Client: What is the target, and where is the site?

Consultant: It is the regulatory chain of aspartate carbamoyltransferase from a Nitrososphaerales archaeon. The site centres on an exposed strand edge, flanked by loops and a helix. All structures and outcomes here are computed predictions, so experiments might tell a different story.

Client: The target sequence is MSEEQLIVRRIKDGTVIDHCEPGSALKVLAALGIKEECKNLVTVAMNVPSKKLGKKDIVKIADRFLTQTEANRIALISPRATVNLIKDYKVIDKRKVELPDAFINIFKCPNPTCISNTNEPITPVILVARPEPPRLMCKYCSRFFDVGELVLT

The starting minibinder, of 68 residues, is MIVKDLTQEELYKLARKLYDELEEKGEDFVIIAELNPNGKDPVVVFYSNDYSDFEEIGSDFRIKRLKN

Predicted complex (target, then binder):
């Protein structure tokens, strides 16, 4: 009888973000503030077959339960993402990301002369001026821009 | 394929590079990367035209290797 060897394991407790746009997993991590020195085990699977999307990325984070507010940070990167909270290897809550009215300290204003891009301690705030299709506006300089111009902080 | 002893930045660069190259070639692939927990750094990068070792279970996944 062959012995099964696990290279990547399921998480007991934490969050699995399913249905991320293919190729977006690393941007998803950045938008969630998961940078170097993260204490949680983080596993990404990229370019996975998906019945809903054709292809998808999956991000899982052990021992961290995302709130709805945290999950919504990725709404512009992966608008169809599903956030699964896992406890004892079971899904205890399943949420879809929702487009918030504003993104606070997630994206920089693309205007390099905006006061939020200076040495002043000003937190960037990007407003959603129109949800579908998304149209964005900087709180400080009032310039409009599209999702393709987004820069993460 | 398993790649070790990378910083998180190096892992991200490698994963992005592999993704772009494999997508351009039109290959059927899955890439798995596991990021540093608490100073222990098992970094796993998985590439396969045959990714039968990748298993979705409910809303989670695992990678296993069947012997023989």

How do they meet?

Consultant: The binder's second strand pairs with the backbone of target Val42, Val44 and Met46. Its first helix lies near target Gly23, Leu26 and Glu36, and its fifth strand reaches target Val8 and Lys60.

Client: The first step is Q8F. In the binder's helix, Gln8 hydrogen-bonds to the backbone of target Lys35 and Glu36 and rests against Glu36.

Consultant: The modelled interaction gets stronger, making this the current lead. Phe8 gives up the hydrogen bonds but lies against both residues. A broad ring probably covers this loop better than a flexible amide does.

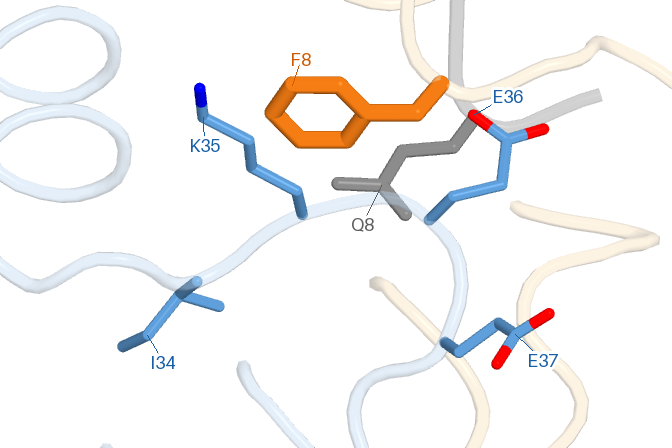
Q8F near target Ile34 to Glu37, with the old side chain gray, the new one orange and target residues blue. The close-ups each come from a single predicted structure, whose polar contacts are dashed; the discussion ignores those that don't recur across predictions.

Client: What about T7V? The binder's loop residue Thr7 only grazes target Glu36.

Consultant: It scores below the current lead. Val7 makes no lasting contact, so the interface explains little. Threonine often caps the start of a helix, which valine cannot do.

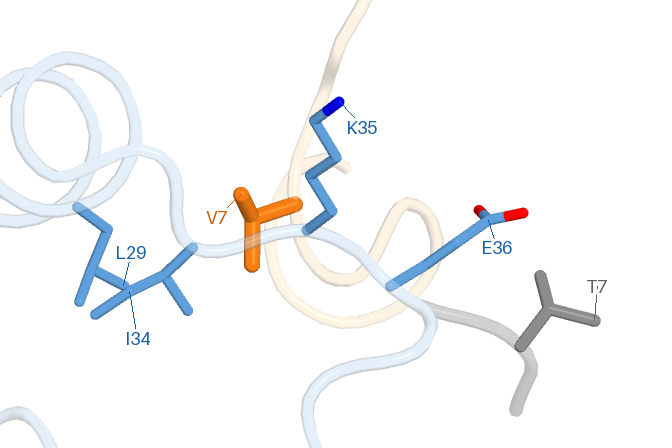
T7V near target Leu29, Ile34, Lys35 and Glu36, with the old binder overlaid on the new pose.

Client: And V30E, where Val30 on the binder's pairing strand sits against target Val48?

Consultant: The modelled interaction gets much weaker, and no reliable pose emerges. A carboxylate is probably costly to bury against this nonpolar patch.

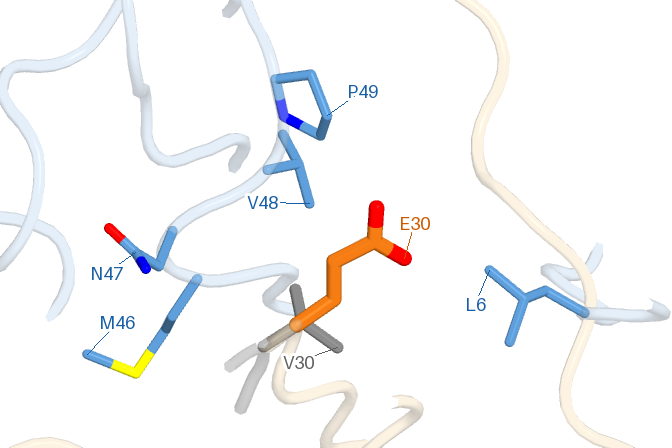
V30E near target Leu6 and Met46 to Pro49.

Client: Next come E34T, I57V, F61V and K67G. Binder Glu34 touches target Leu41 and hydrogen-bonds to Thr43, Ile57 meets target Arg10, and Lys67 brushes target Gln5. Binder Phe61 lies against target Val8, Thr43, Ala45, Ile58 and Lys60.

Consultant: Together they score below the current lead, and the pose shifts. Thr34 keeps only target Leu41, Val61 touches target Val8 and Val48, and Val57 and Gly67 hold no contact. Smaller side chains may underfill the interface, though no single edit can be blamed.

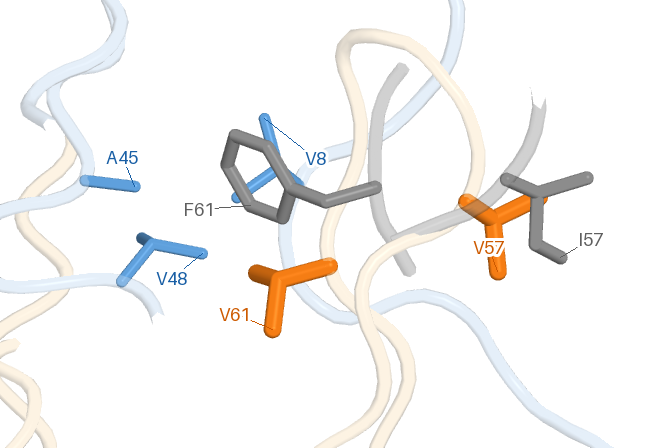
F61V and I57V near target Val8, Ala45 and Val48, with the old binder overlaid on the new pose.

Client: How about R16N, V45Y, D60E and I63F? Binder Arg16 hydrogen-bonds to the backbone of target Gly23, Val45 touches target Leu6, and Ile63 pairs with target Val8. Binder Asp60 forms a salt bridge with target Lys60, hydrogen-bonds to the Ile11 backbone and touches Arg10, Val16 and Ile86.

Consultant: The modelled interaction weakens, with a shifted pose. Asn16 loses its hydrogen bond, Glu60 loses the salt bridge, and Phe63 pairs instead with target Leu6, which Tyr45 still touches. The altered strand pairing and lost polar contacts could each contribute.

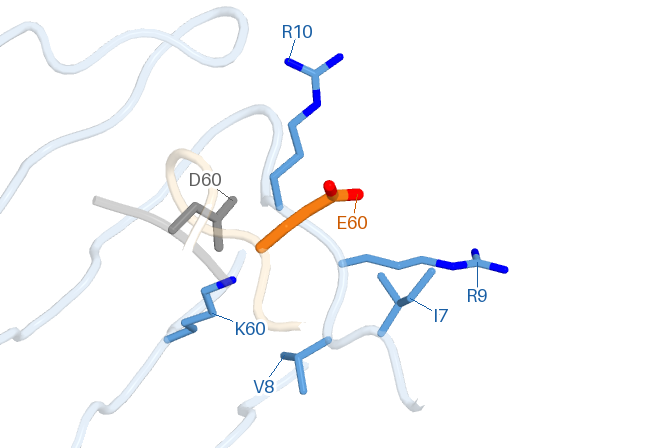
D60E near target Ile7 to Arg10 and Lys60, with the old binder overlaid on the new pose.

Client: What does K4W do? Lys4, in the binder's first strand, is only just in reach of target Glu4.

Consultant: That variant scores below the current lead. Trp4 finds no stable partner, so the edit probably trades a helpful charge for an exposed ring.

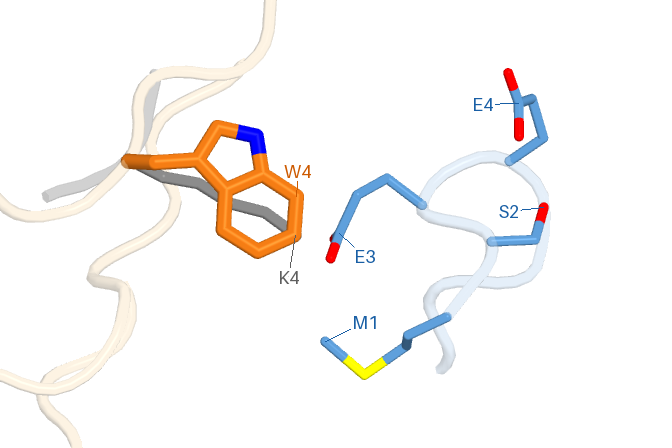
K4W near target Met1 to Glu4.

Client: Now take F61V alone. Besides its packing on the target's sheet, binder Phe61 makes a backbone hydrogen bond to target Lys60.

Consultant: It scores far below the current lead. Val61 reaches only target Val48, and binder Phe54 loses target Ala45 and Val48. The large ring probably fills a space that valine cannot, while supporting its neighbours.

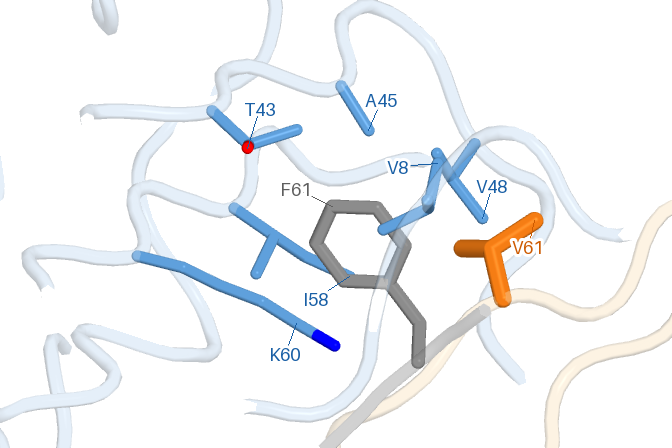
F61V near target Val8, Thr43, Ala45, Val48, Ile58 and Lys60.

Client: The next step combines Y19F, Y51L, I63V and R65Q. Binder Tyr19 contacts target Pro22, Gly23, Met46 and Asn47, hydrogen-bonding to the Gly23 backbone. Binder Tyr51 touches target Pro49 and hydrogen-bonds to Lys55, Ile63 pairs with target Val8, and Arg65 leans on target Gln5.

Consultant: The result is a weaker modelled interaction. Phe19 keeps the packing without the hydrogen bond, Leu51 and Gln65 hardly reach the target, and Val63 pairs with target Leu6. Losing the tyrosine hydroxyls may matter, but the effects cannot be separated.

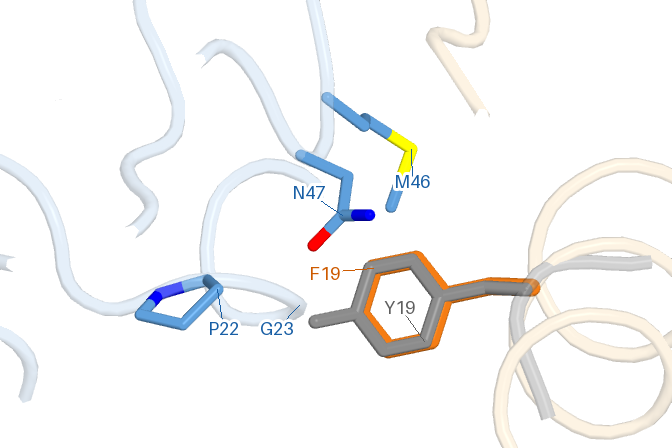
Y19F near target Pro22, Gly23, Met46 and Asn47.

Client: And R65E, replacing the binder loop arginine that rests on target Gln5?

Consultant: This scores below the current lead. Glu65 keeps no regular contact, and nearby target Glu3 and Glu4 may repel it.

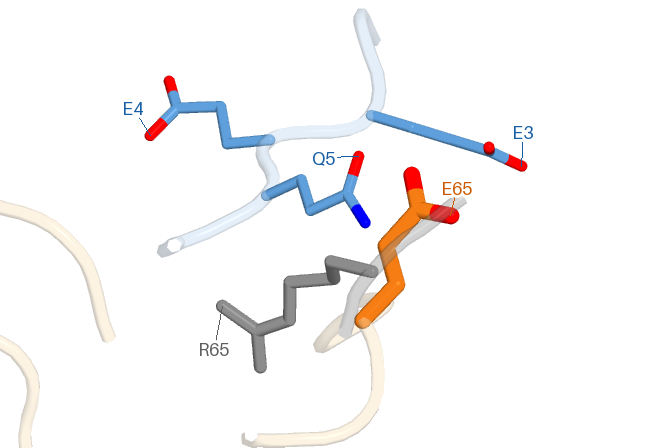
R65E near target Glu3, Glu4 and Gln5, with the old binder overlaid on the new pose.

Client: Consider Y19F, P37A, G39S and D60E. Binder Tyr19 and Asp60 have the contacts already described. In a binder loop, Pro37 lies against target Lys39, Asn40 and Leu41, while Gly39 skims target Glu36.

Consultant: The modelled interaction becomes far weaker. Phe19 again lacks its hydrogen bond and Glu60 its salt bridge. Ala37 meets only target Cys38, and Ser39 has no settled contact. A reshaped loop may compound the polar losses.

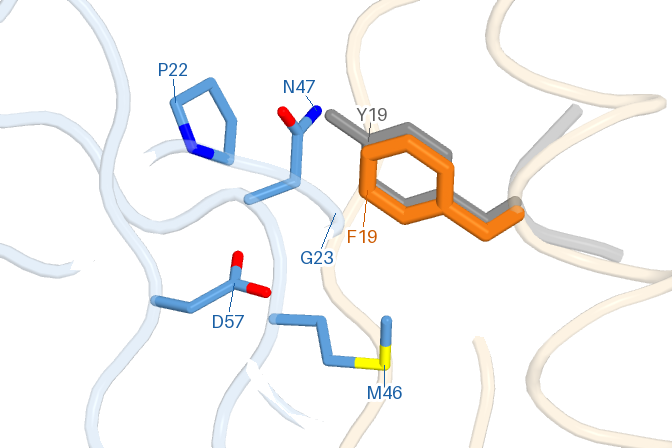
Y19F near target Pro22, Gly23, Met46, Asn47 and Asp57.

Client: What of V30A, E34Q, Y51F and S59G? Binder Val30 touches target Val48, Glu34 target Leu41 and Thr43, and Tyr51 target Pro49 and Lys55. Binder Ser59 touches target Asn84 and hydrogen-bonds to Lys94.

Consultant: The set scores well below the current lead, and the pose moves. Ala30 still meets target Val48, and Gln34 still hydrogen-bonds to target Thr43. Phe51 loses target Lys55, while Gly59 swaps its contacts for a backbone bond to target Lys60. Several small losses may add up.

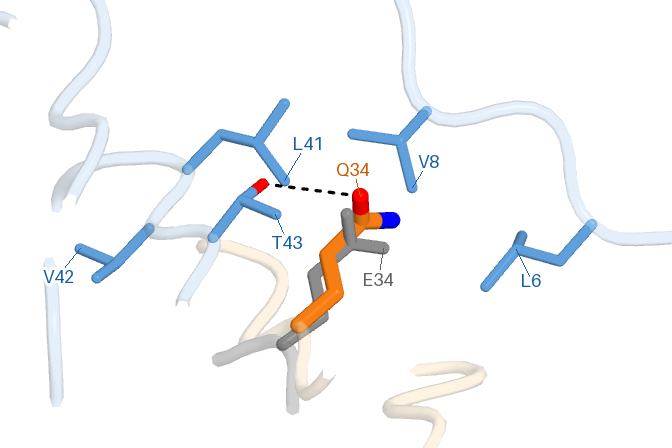
E34Q near target Leu6, Val8 and Leu41 to Thr43.

Client: Then D60W by itself, replacing the binder aspartate that pairs with target Lys60?

Consultant: The modelled interaction weakens sharply. Trp60 retains only target Arg10, losing the salt bridge and the hydrogen bond to target Ile11. Since glutamate also misses those bonds, the spot seems to need both negative charge and short reach.

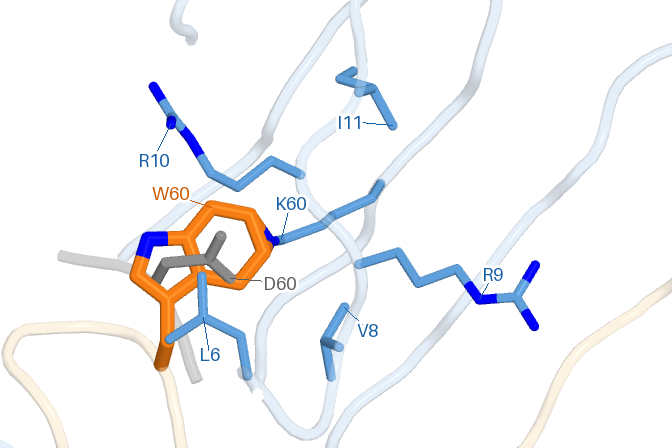
D60W near target Leu6, Val8 to Ile11 and Lys60, with the old binder overlaid on the new pose.

Client: How does I2R fare? Binder Ile2 has only a glancing contact with target Glu4.

Consultant: It scores below the current lead. Arg2 forms no persistent contact despite the target's acidic tail. Other contacts rearrange, without clearly explaining the result.

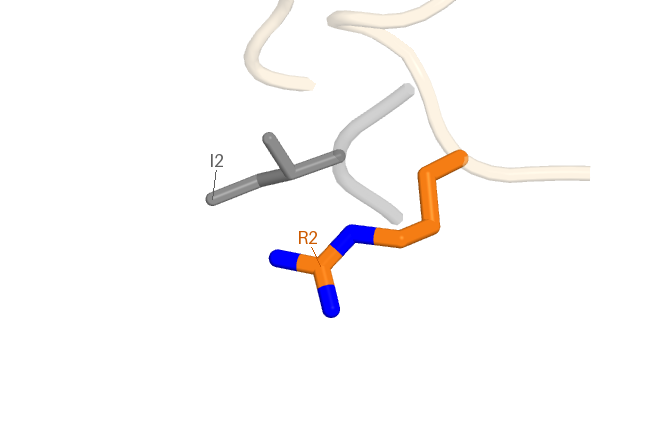
I2R, with the old binder overlaid on the new pose and no target residue close enough to draw.

Client: Next are E34L, V45Y, D60V and K67L. Binder Glu34 hydrogen-bonds to target Thr43, Val45 touches target Leu6, Asp60 bridges to target Lys60, and Lys67 brushes target Gln5.

Consultant: A much weaker modelled interaction follows. Leu34 rests on target Val8 and Thr43, Tyr45 loses contact, Val60 keeps only target Arg10, and Leu67 grazes target Glu4. Losing Asp60 is a plausible cause, though it is not isolated here.

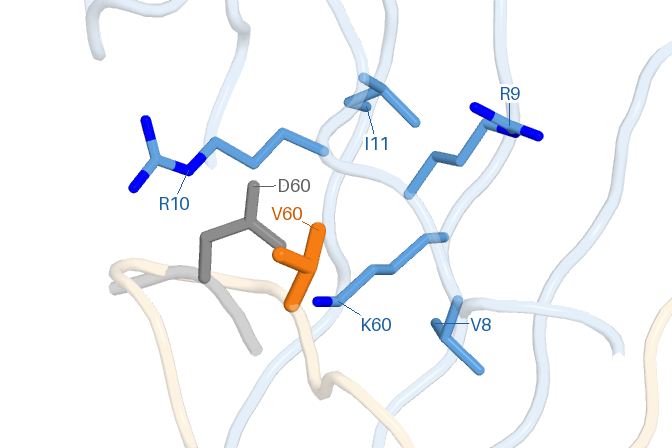
D60V near target Val8 to Ile11 and Lys60, with the old binder overlaid on the new pose.

Client: What about Y12T, D28N, E34I and P42S? Binder Tyr12 touches target Leu26, Asp28 forms a salt bridge with target Lys55, Glu34 contacts target Leu41 and Thr43, and Pro42 has no regular partner.

Consultant: This scores above the current lead and replaces it, carrying all these edits forward. Thr12 keeps target Leu26, Asn28 loses the salt bridge, and Ser42 stays out of contact. Ile34 lightly touches target Val8 and Leu41 to Thr43. The contacts don't explain the gain. Isoleucine suits strands, but no edit earns individual credit.

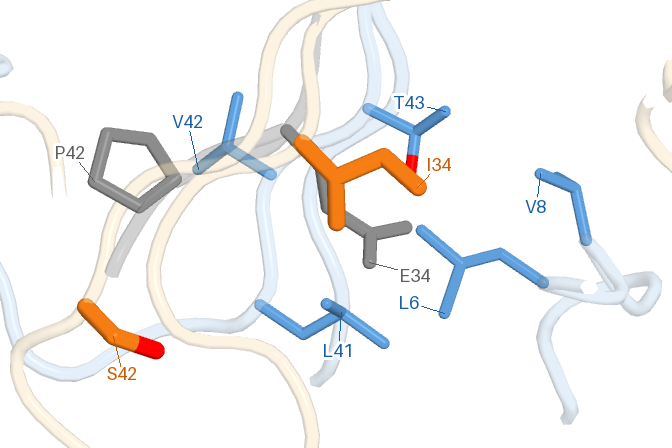
E34I and P42S near target Leu6, Val8 and Leu41 to Thr43.

Client: And F29L? On the binder's pairing strand, Phe29 rests against target Asn47 and bonds to it through its backbone.

Consultant: It scores far below the current lead. Leu29 keeps the hydrogen bond but not the packing, and binder Arg16 loses target Gly23. The flat ring probably covers the target's amide and helps seat the binder's helix.

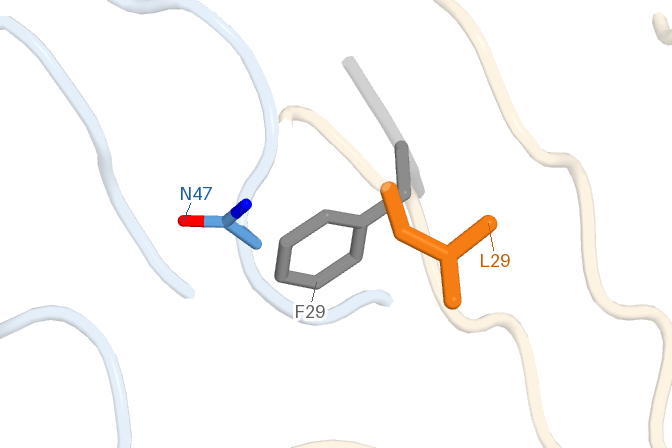
F29L beside target Asn47.

Client: What happens with D41N? Asp41, in the binder's third strand, forms a salt bridge with target Lys39.

Consultant: The modelled interaction strengthens, and this becomes the current lead. Asn41 has no lasting contact, but the pose shifts. Binder Ile32 gains target Val8, and Tyr51 hydrogen-bonds to the backbone of target Asn47 and Val48, while Phe54 loses target Ala45 and Val48. The benefit may come indirectly from this repositioning.

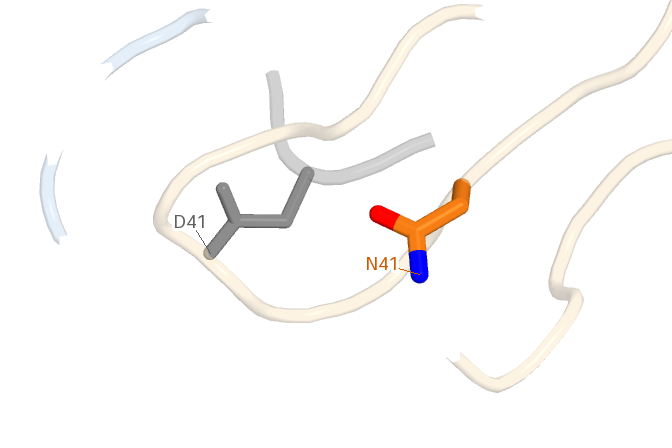
D41N, with the old binder overlaid on the new pose and no target residue close enough to draw.

Client: Which design is best overall?

Consultant: The one carrying Q8F, Y12T, D28N, E34I, P42S and D41N. It scores far above the start, with a confidently predicted interface.

Its sequence is MIVKDLTFEELTKLARKLYDELEEKGENFVIIAILNPNGKNSVVVFYSNDYSDFEEIGSDFRIKRLKN

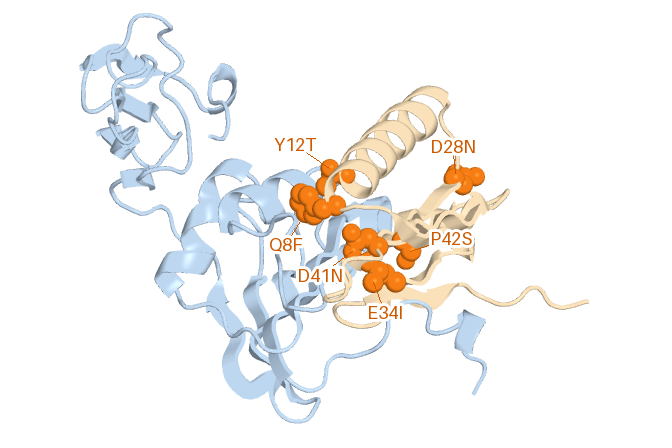
The final complex, with the target pale blue, the binder pale orange and side chains that differ from the start as orange spheres.

Client: So what does this target want from a binder?

Consultant: The predictions favor a strand paired along target Val42 to Met46, with binder Phe29 covering target Asn47 and nonpolar Val30 against target Val48. They favor an aromatic ring at binder position 8 against target Lys35 and Glu36, and a short acid at binder position 60 for target Lys60. Binder Phe61 is preferred over valine, although in the final pose it touches only target Val48. Binder Tyr19 and Tyr51 reach the target's backbone and look worth keeping, on evidence from combined edits only.

The predictions disfavor charge at binder position 30, smaller side chains at 29 or 61, bulk at 60, and an acid at 65 beside the target's acidic tail. Not every salt bridge needs preserving, since the best design does without those from binder Asp28 and Asp41.